Student: The target is small ribosomal subunit protein bS20 from Verrucomicrobiota: MMPNTKSAERRVRSTERRRLRNRRVTGKLRRIEKQFRALVTAGKKAEAAAALVEVTSAYAKAAKSGIVHARTADRKKSRLALSVNRIK

The starting binder is an antibody Fv: VH: QVQLVQSGAEVKKPGSSVKVSCKASGYTLTGSYAEWVRQAPGQGLEWMGIINTSKGTPDYNQRFKGRVTITADESTSTAYMELSSLRSEDTAVYYCARDAPEKEQAEILWGQGTLVTVSS VL: DIVMTQTPLSLSVTPGQPASISCRSSQSLLYGDINLGLHWYLQKPGQSPQLLIYEVSKRASGVPDRFSGSGSGTDFTLKISRVEAEDVGVYYCMQMLGPPSTFGQGTKLEIK

In silico complex, binder last:
Amino acid sequence: MMPNTKSAERRVRSTERRRLRNRRVTGKLRRIEKQFRALVTAGKKAEAAAALVEVTSAYAKAAKSGIVHARTADRKKSRLALSVNRIK
Amino acid sequence: QVQLVQSGAEVKKPGSSVKVSCKASGYTLTGSYAEWVRQAPGQGLEWMGIINTSKGTPDYNQRFKGRVTITADESTSTAYMELSSLRSEDTAVYYCARDAPEKEQAEILWGQGTLVTVSS
Amino acid sequence: DIVMTQTPLSLSVTPGQPASISCRSSQSLLYGDINLGLHWYLQKPGQSPQLLIYEVSKRASGVPDRFSGSGSGTDFTLKISRVEAEDVGVYYCMQMLGPPSTFGQGTKLEIK
């Protein structure tokens, strides 16, 4: 059963706003995660550890907002932390 | 070794409730996730919900909102799924799936499944 | 909800031949620079599902290297380089990017 026209229009607008917000958050996360990975590749453990704080915070915020599964965010944070620990 | 053992098969009448348990043995599940998935006969997999076992905060598939309750007991390493107001369409095998202790791999263990039959 | 669409829904393959299964999501599964939430499961006859591939392309423990996963964004592929009799079952893709998690319809693989 289809909802009435006004209900359908509200869903379309809400979906569009969510998609735009997700793109902005994703863009910022992409930038800071790329910087983090560069530090890990360069073997800069102290700098990578500092950058890790910002990246893990971004994933935690995404999970709280419902953009990303908490399980997936937690898994990602764990793997990022392991990559820092492996720097000699 | 790590295992997920689910409670036994159940036959239920429409309108009643069922509570399925999923016990982990061989490791502690603190801070892990437990999720529930069902499969009706001859059908695909349907995700029901998930819980963080240490925080106790579940997240449900909206399709089941109001009928499903997912809980966990850390002291016994057991997760539970209760489905109320059962209908014949709820006849399915119910699976639990949980994180395995192997941290370097994204291993997920599945229980053996619990058949719940809803019939008059 | 993110809809996962698998093609084909059924495959009949001669032993030793390759197989390919496609999975498409109704919205991008990218978050940051990687696809975190796309997994593949195999359900052999009479068994529980088992994790085959996680995070698009990573093989789970004990999975033979004839299985590979690839893709990005909305389009993902599972390939079996040489199908063996033990590969019979139903293959499911699953997204775990955003709640609720969703599965594809399944692809039944049979030996011809």

Where do they meet?

Tutor: Mostly on target helices. Leu29, Tyr59 and Ala62 form a hydrophobic patch with loop residues Ile67 and Val68. His69 follows, then a basic stretch including Arg71, Arg75, Lys76 and Arg79. HC and LC mark the binder's heavy and light chains, each numbered sequentially. All structures and effects here are computed predictions, and real binding may differ.

Student: What happens with HC A106E and LC Y31V?

Tutor: Predicted binding is about the same, so the starting design stays. HC Glu106, in CDR-H3, gains salt bridges to target Arg71 and Arg75. In CDR-L1, however, the small LC Val31 gives up the tyrosine's packing across the hydrophobic patch. Gain and loss may cancel.

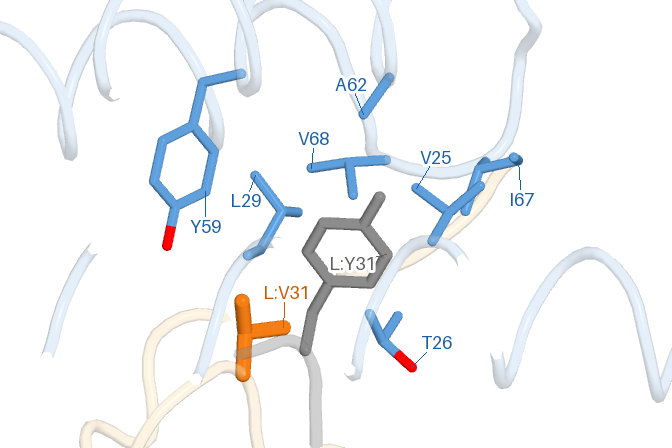
LC Y31V, with the old side chain gray, the new one orange, and target residues including Leu29, Tyr59 and Ile67 blue. The close-ups each come from a single predicted structure, whose polar contacts are dashed; a bond that most other predictions lack is treated as absent in the text.

Student: And HC E35D with LC P99E?

Tutor: The predicted effect is strongly negative. HC Glu35 originally pairs with target Arg71, and LC Pro99 rests against target His69. The variant has no reliable pose, so its contacts cannot explain the loss.

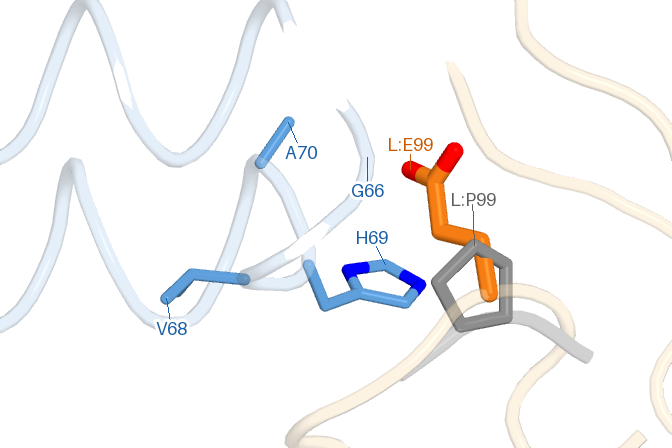
LC P99E beside target Val68, His69 and Ala70.

Student: What about LC M96N and L97V?

Tutor: That design is predicted to bind far worse. The original CDR-L3 residues make backbone hydrogen bonds to target Thr72 and His69, and LC Met96 lies against target His69 and Arg71. The substitutions may disturb this close fit, but the new arrangement is uncertain.

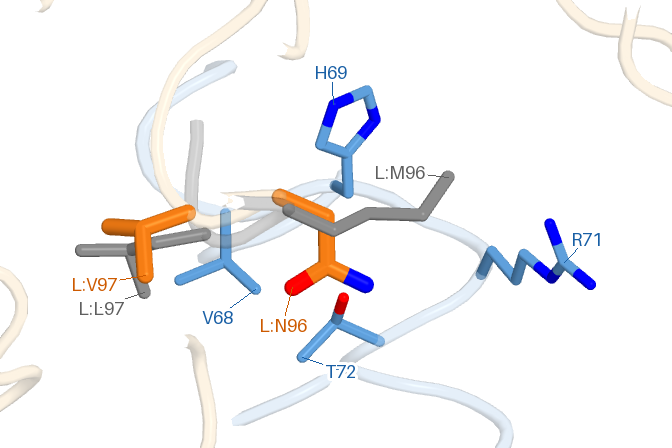
LC M96N and L97V, overlaid on the earlier pose near target His69, Arg71 and Thr72.

Student: How do LC D33E and M96V fare?

Tutor: Expected affinity hardly moves, and neither is kept. LC Glu33 preserves the salt bridge to target Arg37, and LC Val96 the backbone bond to target Thr72. Both lose packing, which suggests those polar links matter more here.

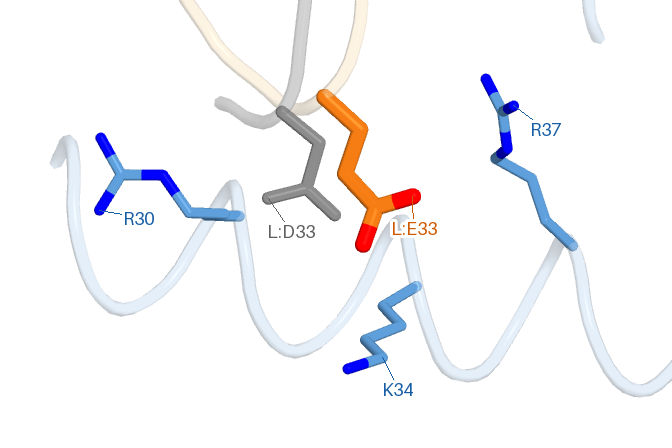
LC D33E near target Arg30, Lys34 and Arg37.

Student: And HC E35L with LC G32A?

Tutor: They are expected to reduce affinity. Leucine cannot replace HC Glu35's salt bridge to target Arg71, a plausible cost. LC Gly32 only grazes target Leu29 and Arg30, and without a dependable pose the alanine's role is unknown.

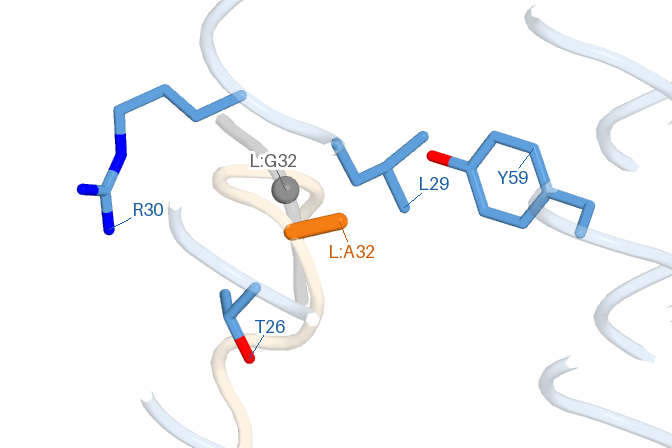
LC G32A, overlaid on the earlier pose near target Leu29 and Arg30.

Student: What do LC G32P and I34E do?

Tutor: The predicted effect is positive, making this the best design so far. LC Pro32 settles against target Arg30 and may stiffen CDR-L1. LC Glu34 turns a packing contact with target Lys76 into a salt bridge, despite the like charge of target Glu33 nearby. Meanwhile LC Asp33 lets go of target Arg37. Both substitutions carry forward, though their contributions cannot be separated.

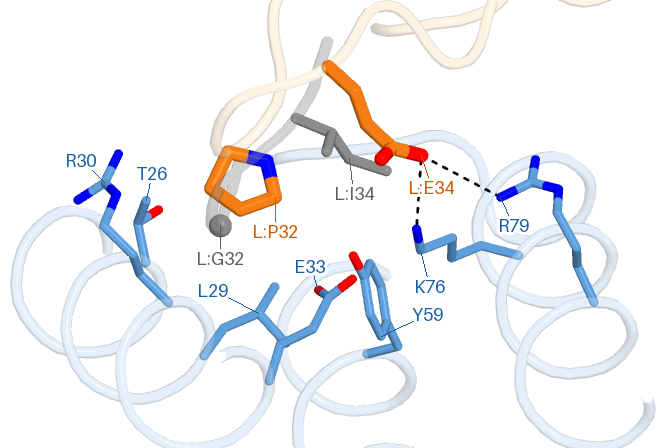
LC G32P and I34E with target Arg30, Glu33 and Lys76.

Student: From there, what about LC P32K and L97V?

Tutor: Predicted binding is much worse. The substitutions replace the proline touching target Arg30 and the leucine now touching target Val68. No trustworthy pose emerges. Both designs containing LC L97V do badly, which casts suspicion on it without isolating it.

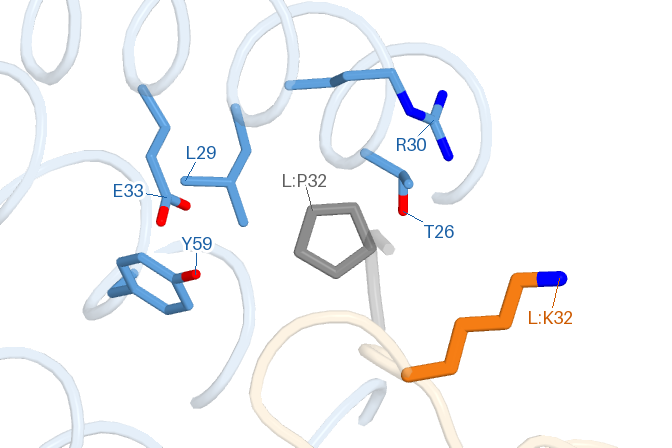
LC P32K, overlaid on the earlier pose near target Arg30 and Glu33.

Student: And HC D59S with LC D33P?

Tutor: These are expected to reduce affinity sharply. HC Asp59 has no stable target contact, but LC Asp33 pairs with target Arg30 in the best design so far. Proline removes that charge and might distort the loop, though the variant cannot be placed reliably.

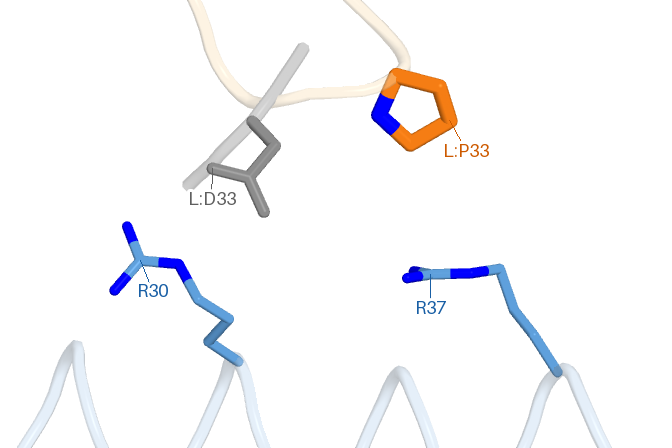
LC D33P, overlaid on the earlier pose near target Arg30 and Arg37.

Student: What follows from LC Y31L and L36N?

Tutor: The design is predicted to bind worse. LC Leu31 loses the tyrosine's hold on the hydrophobic patch and its hydrogen bond to target Thr26, while LC Asn36 loosens contact with target Thr72. LC Asp33 also leaves target Arg30 and nears target Glu33, suggesting an unfavorable loop shift.

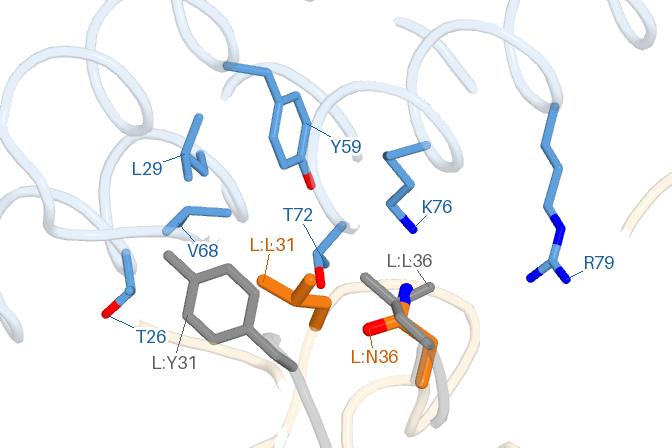
LC Y31L and L36N with target Tyr59, Thr72 and Lys76.

Student: How about HC A106L and LC Y31F?

Tutor: This pair is expected to enhance affinity, and both join the best design so far. HC Leu106 lies against target Arg75, which alanine hardly reaches, and HC Glu104 gains links to target Arg75 and Arg86. LC Phe31 still covers the hydrophobic patch, so the lost hydroxyl bond to target Thr26 seems dispensable.

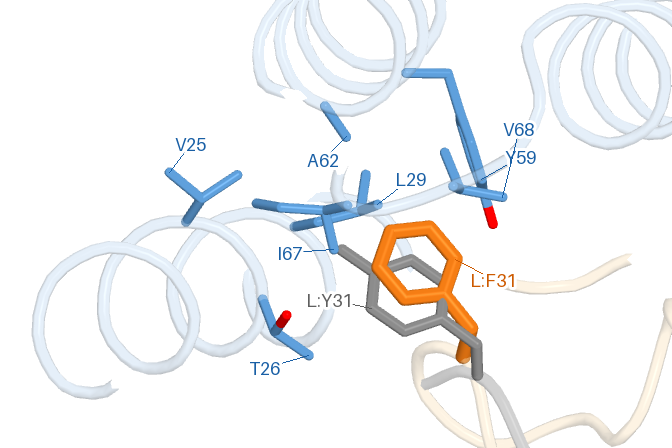
LC Y31F among target Thr26, Leu29, Tyr59 and Val68.

Student: And LC K58N with S101F?

Tutor: The predicted effect is neutral, so neither is adopted. LC Asn58 removes a positive charge near target Arg75 and Arg79, and LC Phe101 trades a hydrogen bond to target His69 for packing. HC Glu104 loses its new links, however, perhaps offsetting any benefit.

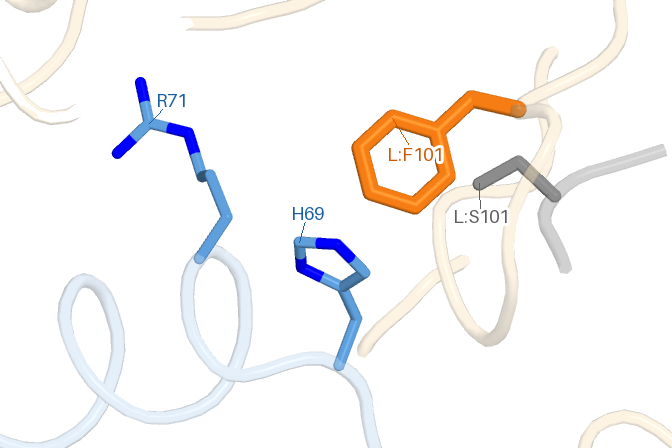
LC S101F beside target His69 and Arg71.

Student: What about HC Y33Q and LC F31Y?

Tutor: That design is predicted to bind far worse. In CDR-H1, HC Gln33 still touches target Arg71 and hydrogen-bonds to target Asp74, but no longer packs against the latter. LC Tyr31 regains its bond to target Thr26 and loses target Tyr59. Since earlier designs tolerate that tyrosine, the missing HC ring is the likelier cause.

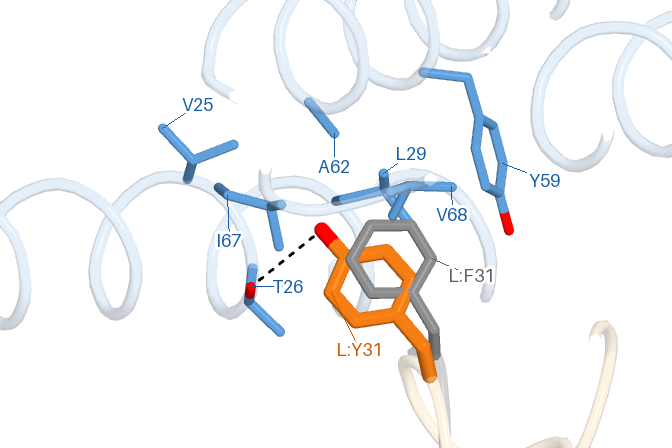
LC F31Y among target Thr26, Leu29 and Tyr59.

Student: And LC F31M with L36H?

Tutor: Their predicted effect is strongly negative. A flexible chain replaces the ring on the hydrophobic patch, and a polar ring replaces the leucine against target Thr72 and Lys76. Either could spoil the fit, but the pose is too uncertain to tell.

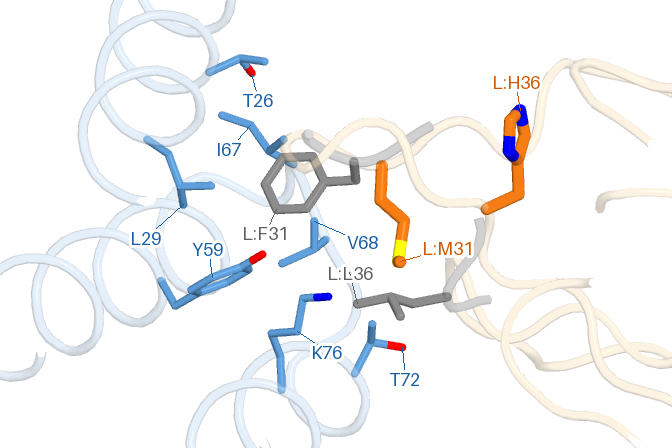
LC F31M and L36H with target Tyr59, Thr72 and Lys76.

Student: What do LC P99S and S101F give?

Tutor: A design predicted to bind better, which becomes the best design so far. LC Ser99 eases away from target His69, while LC Phe101 presses against that histidine and HC Asp59 hydrogen-bonds to it. LC S101F is neutral alongside K58N, so the gain may depend on replacing the proline or retaining the lysine.

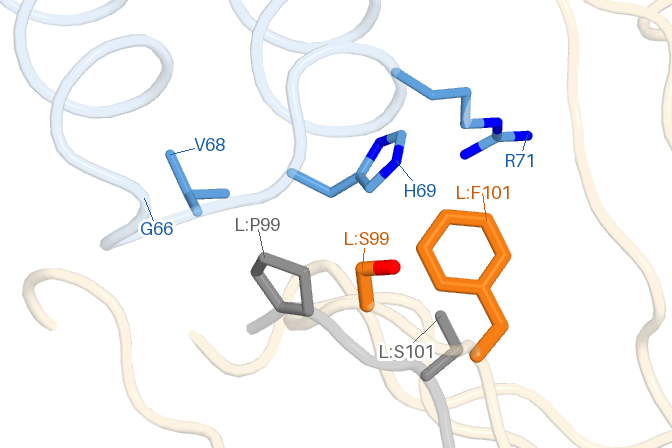
LC P99S and S101F near target Val68, His69 and Arg71.

Student: How about HC I108Q and LC F31I?

Tutor: Expected affinity is similar, and neither is kept. HC position 108 stays peripheral. LC Ile31 retains packing only with target Ile67 and Val68, and the contacts do not explain why that loss is tolerated.

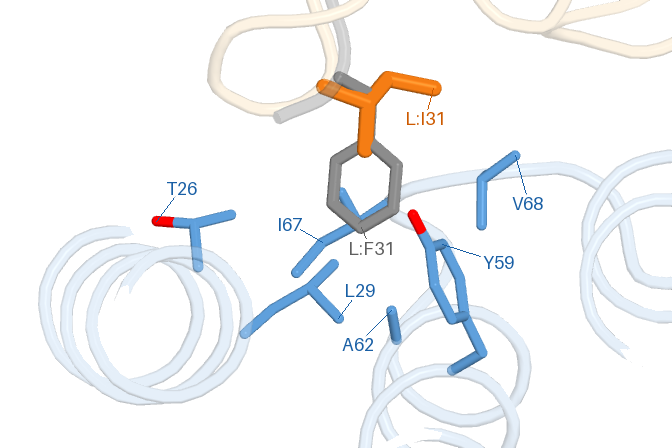
LC F31I near target Leu29, Ile67 and Val68.

Student: And HC I108Y with LC E34D?

Tutor: The predicted effect is negative. HC Tyr108, like isoleucine, merely brushes target Arg71. LC Glu34 by now bridges target Arg37 and Lys76, whereas the shorter aspartate reaches only Lys76, so side-chain length may matter.

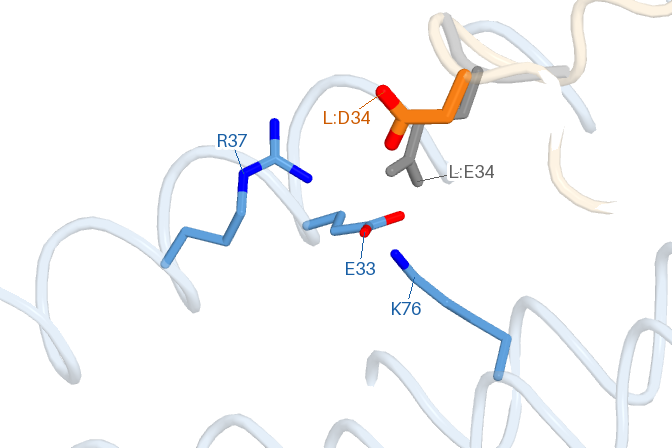
LC E34D with target Glu33, Arg37 and Lys76.

Student: Which design is best overall?

Tutor: The one carrying HC A106L and LC Y31F, G32P, I34E, P99S and S101F, predicted to bind far better than the start: VH: QVQLVQSGAEVKKPGSSVKVSCKASGYTLTGSYAEWVRQAPGQGLEWMGIINTSKGTPDYNQRFKGRVTITADESTSTAYMELSSLRSEDTAVYYCARDAPEKEQLEILWGQGTLVTVSS VL: DIVMTQTPLSLSVTPGQPASISCRSSQSLLFPDENLGLHWYLQKPGQSPQLLIYEVSKRASGVPDRFSGSGSGTDFTLKISRVEAEDVGVYYCMQMLGSPFTFGQGTKLEIK

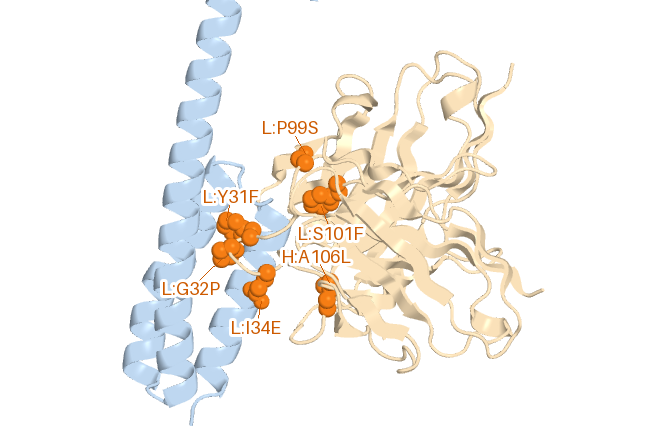
The final complex, with the target pale blue, the binder pale orange and the substituted side chains as orange spheres.

Student: So what does this target want from a binder?

Tutor: The predictions favor hydrophobic packing surrounded by acidic side chains. LC Phe31 covers the hydrophobic patch, with LC Pro32 beside it. LC Leu97 and Phe101 hold the target's Val68 and His69 loop, HC Tyr33 sets a ring against target Arg71 and Asp74, and HC Leu106 meets target Arg75. LC Asp33, Glu34 and Glu55 and HC Asp99 and Glu104 answer the target's positive charges.

Because the substitutions come in pairs, individual blame is tentative. Still, the predictions favor keeping HC Tyr33 and Glu35 and LC Leu97, and avoiding proline at LC 33, a shorter acid at LC 34 and polar replacements for LC Leu36.